The starting design is a 91-residue minibinder that lays two helices against a largely helical surface of its target, a DUF2508 domain-containing protein from Eubacteriales.

Target sequence: MFRQKRLARAAQIRCENTRRAFHLSLQQLRQNEAAFQQAQEDFAIERTIYEHAALMCHCRAILRELRGSGTCLHL

Starting design: SENESRAELLKLLLSRLNILAEKFKEMRDDEEVKPFVRDTLKSVKVFFDKNPDFAELVEGENLTGDDPDKAVAVLENIAERVKAKIEELEA

The predicted pose of the binder on its target:
Amino acid sequence: MFRQKRLARAAQIRCENTRRAFHLSLQQLRQNEAAFQQAQEDFAIERTIYEHAALMCHCRAILRELRGSGTCLHL
Amino acid sequence: SENESRAELLKLLLSRLNILAEKFKEMRDDEEVKPFVRDTLKSVKVFFDKNPDFAELVEGENLTGDDPDKAVAVLENIAERVKAKIEELEA
Repeated sequence: MFRQKRLARAAQIRCENTRRAFHLSLQQLRQNEAAFQQAQEDFAIERTIYEHAALMCHCRAILRELRGSGTCLHL
Repeated sequence: SENESRAELLKLLLSRLNILAEKFKEMRDDEEVKPFVRDTLKSVKVFFDKNPDFAELVEGENLTGDDPDKAVAVLENIAERVKAKIEELEA
């Protein structure tokens, strides 16, 4: 009886942490856009593009986790 | 060569444009997409302001606003022009 309530609370905490990670990943993507705008040389542009692809992979992994829980899909 | 260096820069831009267009499609119903759209369209404007030899690739495109569906259309139009320019430089 109390085991189900404890498991439901743990799932809610994990969901909230995953939502925070998602919003942080969006902030990181916005910071990358600012870096792209500020880049003065082709090397810096290239670096921000590779960093962007990595950040997008990270963001997609978090989004997949949110969708997999079912209860985290309201973003 | 200069053409090869310019083509490589445009290939990197093309990859970024395609990634961003897909992200906007994923987030179209999320209000948090709007600041991201604004940032992205500004980034496109800044890139072409710094690279005026490529200005024709964005001619006629609206680089303002925050509507994700309109932004996807703009990014995809620019991406098609960038792809064609890469092929021209590599011919």

All structures and binding effects described here are computed, and however plausible, none has been measured.

On the binder's first helix, Leu12 rests against target Glu46, Ile49 and Tyr50, Arg16 reaches target Asn32 and Glu33, and Ile19, Leu20 and Lys23 cover the area around target His52 and Met56. On its second helix, Phe36 and Asp39 meet target Arg30, while Lys42, Ser43, Val46, Phe47 and Lys50 gather around target Phe36 and Gln37. Each mutant is made from, and compared with, the best design so far.

Asp39→Trp, in the binder's second helix, is predicted to be damaging. The aspartate forms a salt bridge with target Arg30, lies against target Glu33 and hydrogen-bonds through its backbone to target Gln37. The mutant cannot be placed reliably on the target, so loss of the charge pair is only a likely explanation. Asp39 stays.

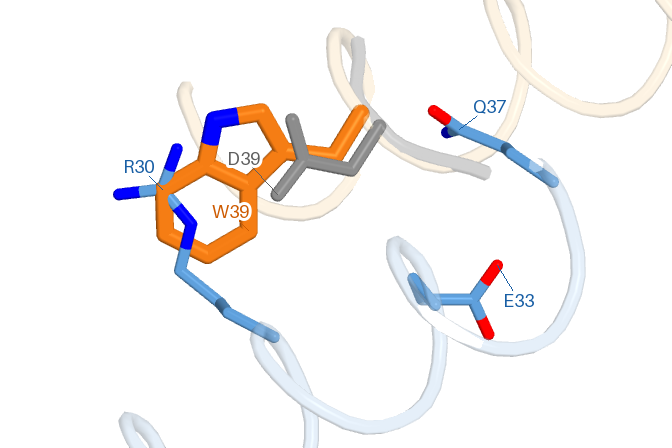
Asp39→Trp overlaid on the earlier design's pose, with the old side chain in gray, the new one in orange and target Arg30, Glu33 and Gln37 in blue. Here and below, any dashes link polar atoms that lie close in one sampled model; the text counts only contacts that most of the models share.

With Glu4→Leu, in the binder's N-terminal loop, predicted affinity rises. The glutamate has no stable partner, whereas the leucine rests on target Asp42 and makes a backbone hydrogen bond to it. Removing a negative charge may let the loop approach this acidic residue. Elsewhere, binder Glu26 gains contact with target Arg60, and binder Leu12 leaves target Tyr50. Leu4 is carried forward.

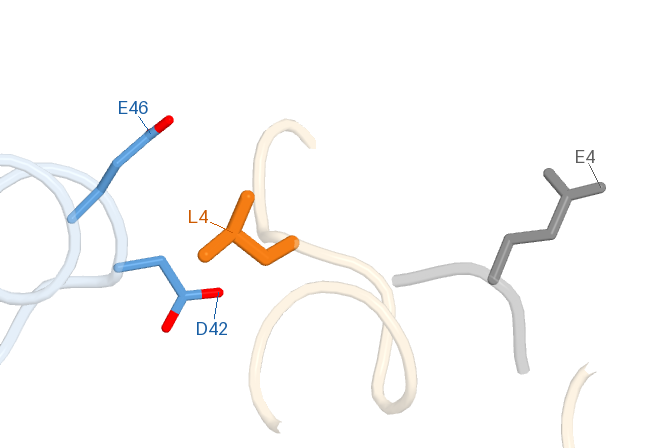
Glu4→Leu beside target Asp42 and Glu46, with the old binder overlaid on the new pose.

Asp30→Glu, in the loop between the two helices, is predicted to be advantageous. The aspartate pairs with target Arg67 and touches target Leu75. Glutamate, one methylene longer, pairs with both Arg19 and Arg67 of the target and lies against its Phe22. The extra reach may explain the gain, although several other contacts shift too: binder Leu20 meets target Met56, for example, and binder Arg16 loses its hydrogen bond to the backbone of target Thr48. Glu30 is kept.

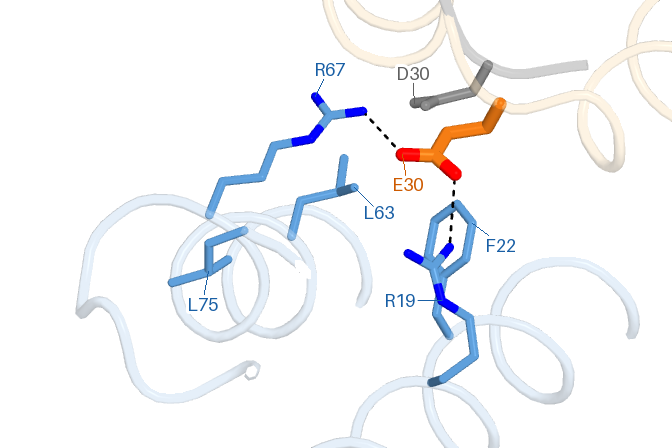
Asp30→Glu among target Arg19, Phe22, Leu63, Arg67 and Leu75.

The Leu12→Phe mutant, altered in the first helix, is a poorer predicted binder. Both side chains sit against target Glu46 and Ile49, so the contacts do not explain the difference. The larger, flat ring may simply fit less well, and Leu12 remains.

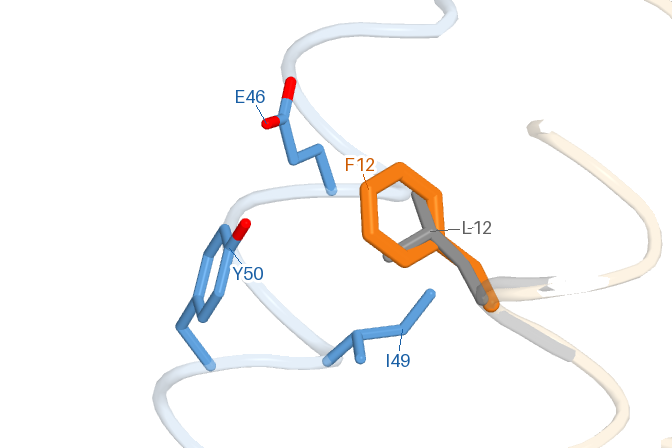
Leu12→Phe next to target Glu46, Ile49 and Tyr50.

Leu20→Asn, further along the first helix, is predicted to be tolerated, with little change either way. Leucine covers target His52 and Met56, while asparagine hydrogen-bonds to the histidine instead. Binder Met27 also loses contact with target Leu63. The new bond may roughly offset the lost packing, and the best design so far keeps Leu20.

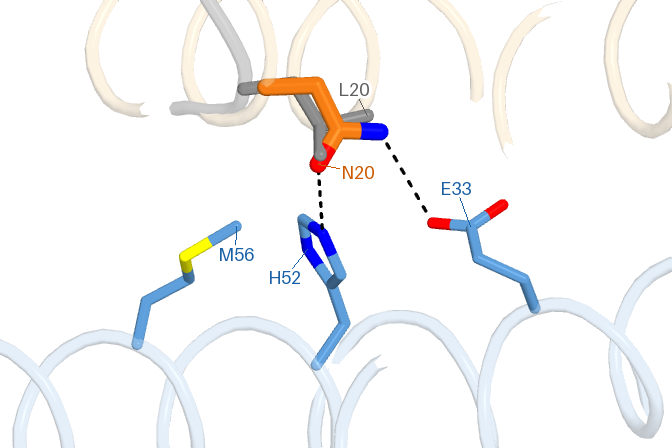
Leu20→Asn with target Glu33, His52 and Met56.

With Leu12→Ser, predicted affinity falls sharply. The leucine lies on target Glu46 and Ile49, and no dependable arrangement emerges for the serine mutant. A small polar side chain probably cannot cover this nonpolar spot. Together with the phenylalanine result, this suggests a need for a medium-sized aliphatic residue, and Leu12 is retained.

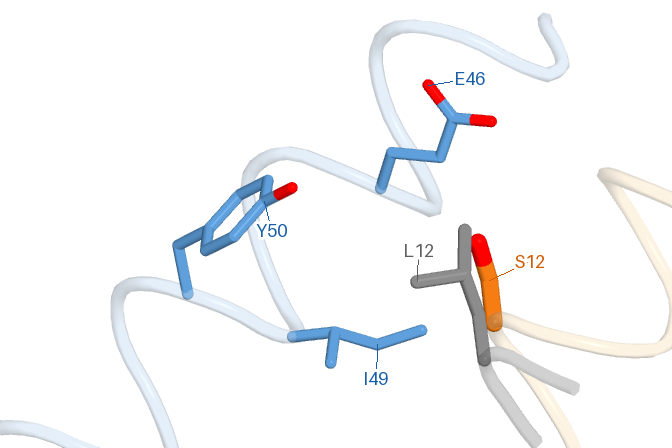
Leu12→Ser next to target Glu46, Ile49 and Tyr50.

The predicted effect of Arg16→Ser, in the first helix, is strongly negative. On the target, the arginine hydrogen-bonds to Asn32, forms a salt bridge with Glu33 and lies against Phe36 and His52. The mutant's position is uncertain, but serine presumably has neither the length nor the charge to link these residues. The replacement is dropped.

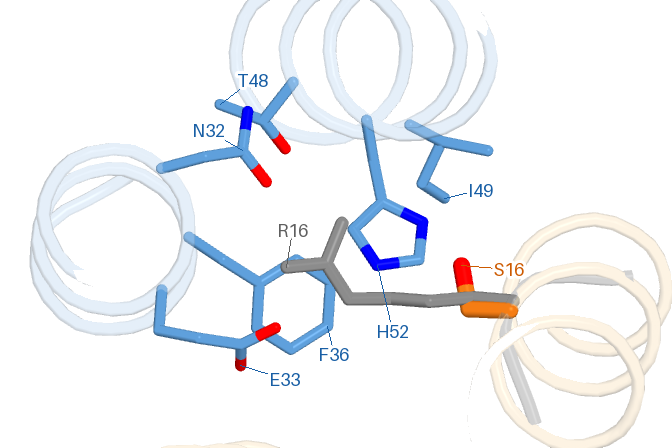
Arg16→Ser overlaid on the earlier design's pose, with target Asn32, Glu33, Phe36 and His52.

Glu32→Arg, early in the second helix, is predicted to be very damaging. Both residues touch and hydrogen-bond to target His23, and the arginine also reaches target Leu75 and bonds to its backbone. Binder Met27, however, loses contact with target Leu26. One possible cause of the decline is that the charge reversal puts a positive group near target Arg19, outweighing the added contacts. Glu32 stays.

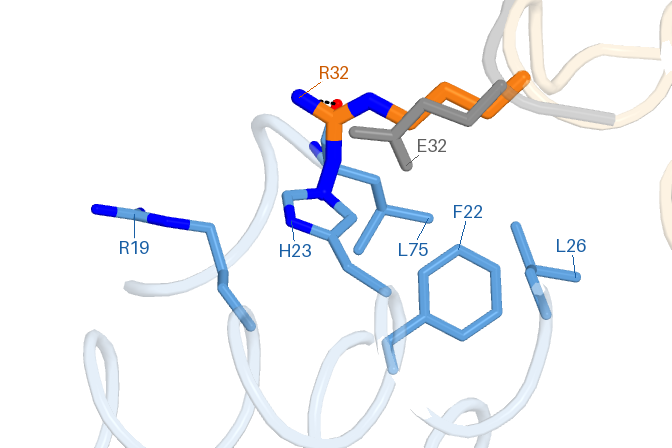
Glu32→Arg among target Arg19, Phe22, His23, Leu26 and Leu75.

Phe36→Leu, in the binder's second helix, gives a better predicted binder. The phenylalanine touches target Leu29, Arg30, Glu33 and Met56. Leucine keeps only Leu29 and Arg30 of these, and binder Met27 parts from target Leu63. The contacts alone do not account for the gain, though a smaller side chain may let the helices settle together more easily. Leu36 is carried forward.

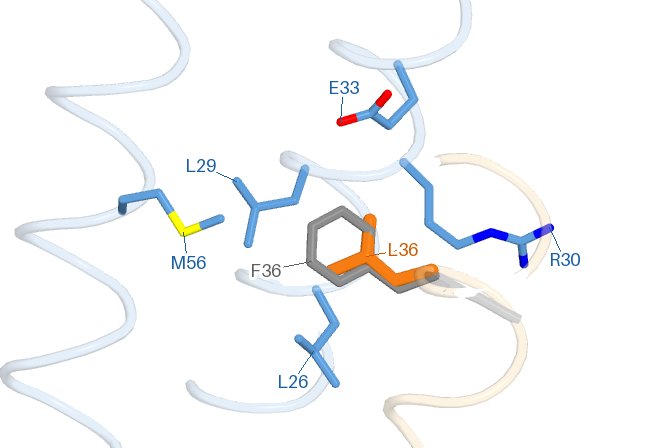
Binder Phe36→Leu facing target Leu26, Leu29, Arg30, Glu33 and Met56.

Glu30→Asp, which restores the original loop residue, leaves predicted affinity about the same. The glutamate's salt bridges to target Arg19 and Arg67 and its packing against target Phe22 and Leu63 give way to a glancing contact with Phe22. Binder Glu26 also loses a salt bridge with target Arg60. These interactions thus appear dispensable in this background, so the earlier benefit of glutamate may depend on context. The design keeps Glu30.

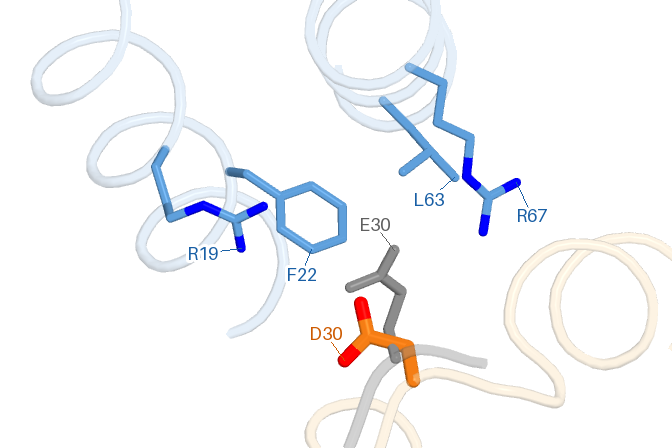
Glu30→Asp among target Arg19, Phe22, Leu63 and Arg67.

The predicted effect of Asn3→Glu, in the N-terminal loop, is neutral. The asparagine only grazes target Asp42, and the glutamate brings a like charge close to it. A mobile chain end may accommodate such repulsion at little cost. The replacement is not adopted.

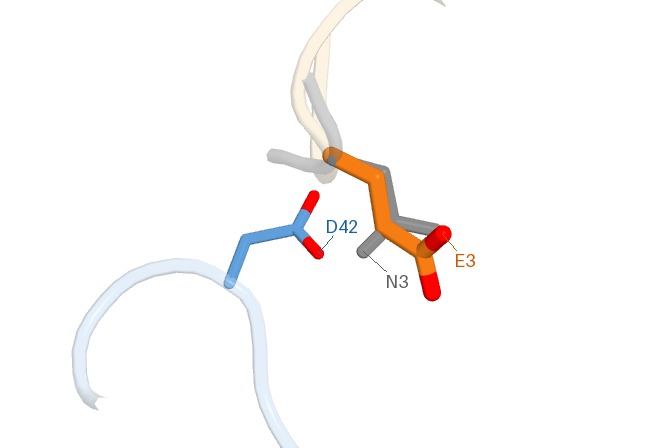
Asn3→Glu beside target Asp42.

With Asp39→Gln, predicted affinity falls. Glutamine preserves the contact with target Glu33 and the backbone hydrogen bond to target Gln37. In place of the salt bridge with target Arg30, it leans on that residue and hydrogen-bonds to its backbone. These neutral contacts seem an incomplete substitute for the charge pair, and Asp39 is retained.

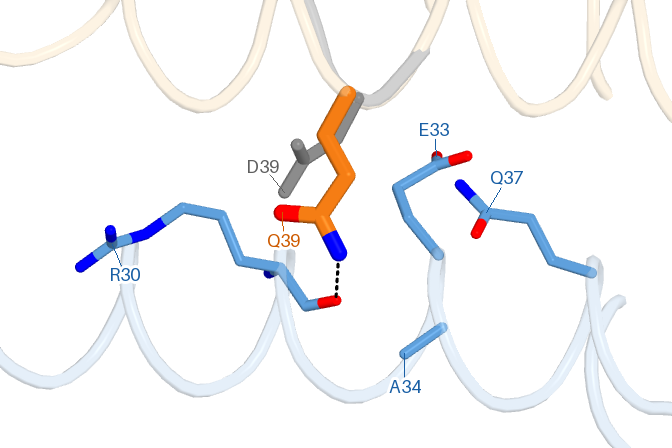
Asp39→Gln with target Arg30, Glu33, Ala34 and Gln37.

Ser43→Leu, in the second helix, yields a much poorer predicted binder. The serine hydrogen-bonds to target Glu33 and Gln37 while sitting against target Phe36. No trustworthy model of the mutant complex is obtained. Leucine lacks the hydroxyl and is probably too bulky for this close polar site, so Ser43 stays.

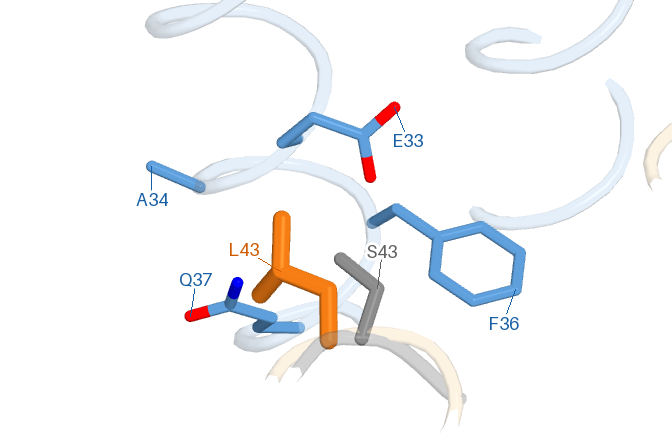
Ser43→Leu overlaid on the earlier design's pose, with target Glu33, Ala34, Phe36 and Gln37.

Leu36→Ile has a strongly negative predicted effect. The side chain still touches target Arg30 but exchanges target Leu29 for Leu26. Binder Glu32 gains packing against target His23 and Leu26, while binder Leu20 loses target Met56 and binder Glu30 loses target Phe22. Since the two isomers are the same size, branching next to the backbone may be what disturbs the fit. Leu36 remains.

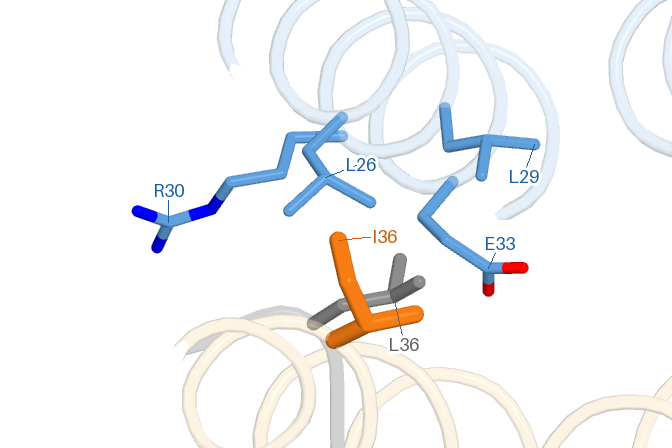
Leu36→Ile facing target Leu26, Leu29, Arg30 and Glu33.

Arg16→Leu is predicted to be severely damaging. Here the arginine bonds to target Asn32 and Glu33 and lies along target Phe36, Ile49 and His52, whereas the mutant has no well-defined placement. Leucine, like serine, is shorter and uncharged, which suggests that nonpolar bulk cannot replace the guanidinium group and its reach. Arg16 is kept.

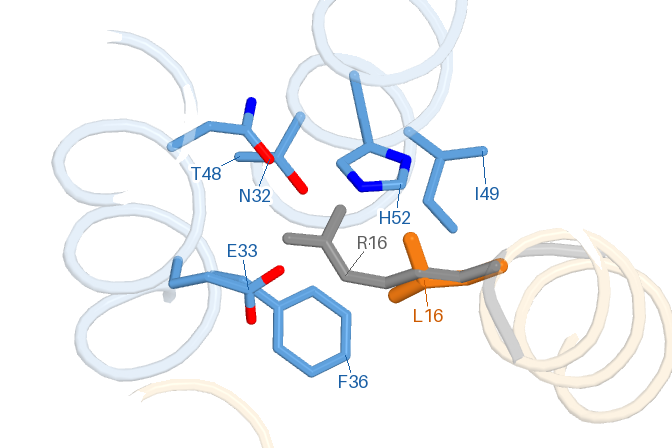
Arg16→Leu overlaid on the earlier design's pose, with target Asn32, Glu33, Phe36, Ile49 and His52.

With Asp39→Asn, predicted affinity falls steeply. Asparagine has nearly the shape of aspartate and keeps the contacts with target Glu33 and Gln37, but the salt bridge to target Arg30 disappears. This points to charge as the important feature, consistent with the tryptophan and glutamine mutants. Glutamine may suffer less because it still reaches the arginine, while the milder result for tryptophan is unexplained. Asp39 stays.

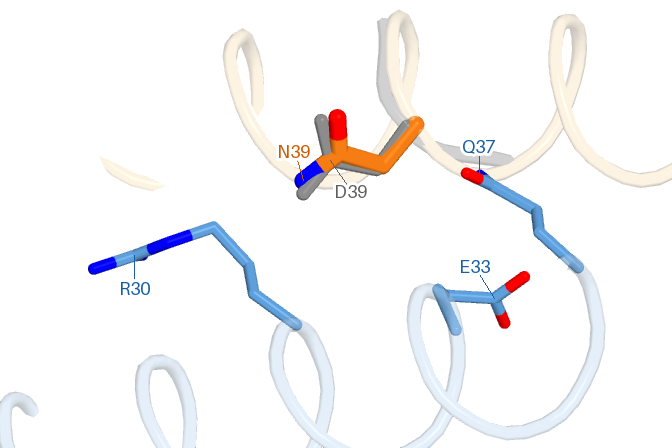
Asp39→Asn with target Arg30, Glu33 and Gln37.

Leu20→Asn, now made in the design carrying Leu36, is predicted to be advantageous. As before, packing against target His52 and Met56 is traded for a hydrogen bond to the histidine. This time binder Arg16 also regains its bond to the backbone of target Thr48. The contact between binder Met27 and target Leu63, lost on the earlier attempt, is already absent, so the exchange may now cost less. Asn20 is carried forward.

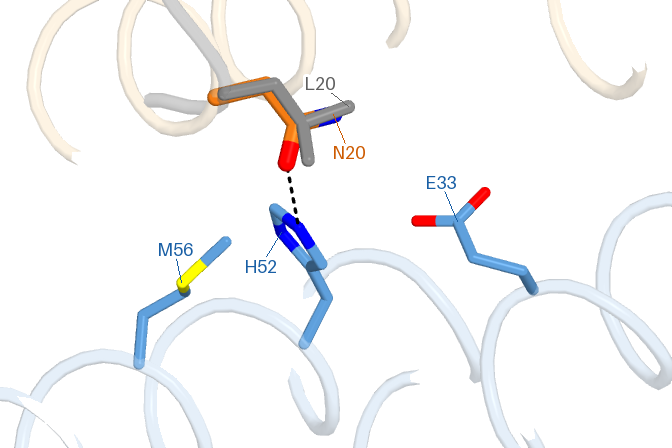
Leu20→Asn near target Glu33, His52 and Met56.

Glu2→Gly, in the N-terminal loop, is predicted to be tolerated without clear gain or loss. Either residue merely brushes target Asp42, so the side chain probably contributes little to the interface. Glu2 is left in place.

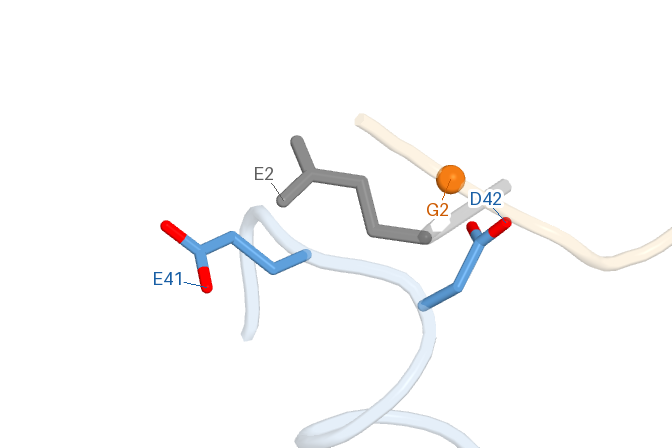
Glu2→Gly beside target Glu41 and Asp42.

The best design overall combines Glu4→Leu, Leu20→Asn, Asp30→Glu and Phe36→Leu. It is a far better predicted binder than the starting design, and its interface is modelled with confidence.

Final design: SENLSRAELLKLLLSRLNINAEKFKEMRDEEEVKPLVRDTLKSVKVFFDKNPDFAELVEGENLTGDDPDKAVAVLENIAERVKAKIEELEA

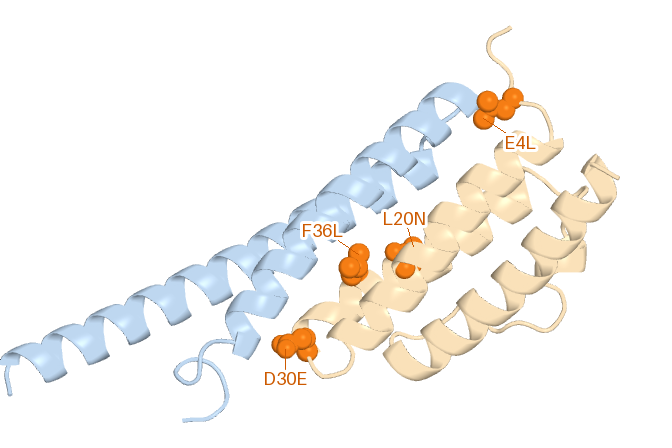
The whole final complex, with the target in pale blue, the binder in pale orange and the side chains that differ from the start as orange spheres.

Against this target, the predictions favor a binder with a precise polar center. Binder position 16 needs a long, positive arginine to engage target Asn32 and Glu33 while lying along target Phe36 and His52. Position 39 needs a negative charge, supplied by aspartate, opposite target Arg30. Position 43 suits a small hydrogen-bonding serine beside target Glu33 and Gln37. On either side of this center, leucine is the preferred residue among those tried at binder position 12, against target Ile49, and at position 36, against target Leu29 and Arg30. Binder Ile19, Met27 and Phe47 add nonpolar contacts in the model, but their importance is untested.

Further out, the predictions favor leucine over glutamate at binder position 4, near target Asp42, and glutamate over arginine at position 32, near target Arg19 and His23. Binder Asn20, facing target His52, and binder Glu30, facing target Arg19 and Arg67, each help in one background and make little difference in another. Positions 2 and 3 appear indifferent to the replacements tried. The changes to avoid are removing the charge at 16 or 39, reversing it at 32, placing a bulky nonpolar residue at 43, using a small polar or aromatic residue at 12, and using isoleucine or phenylalanine at 36.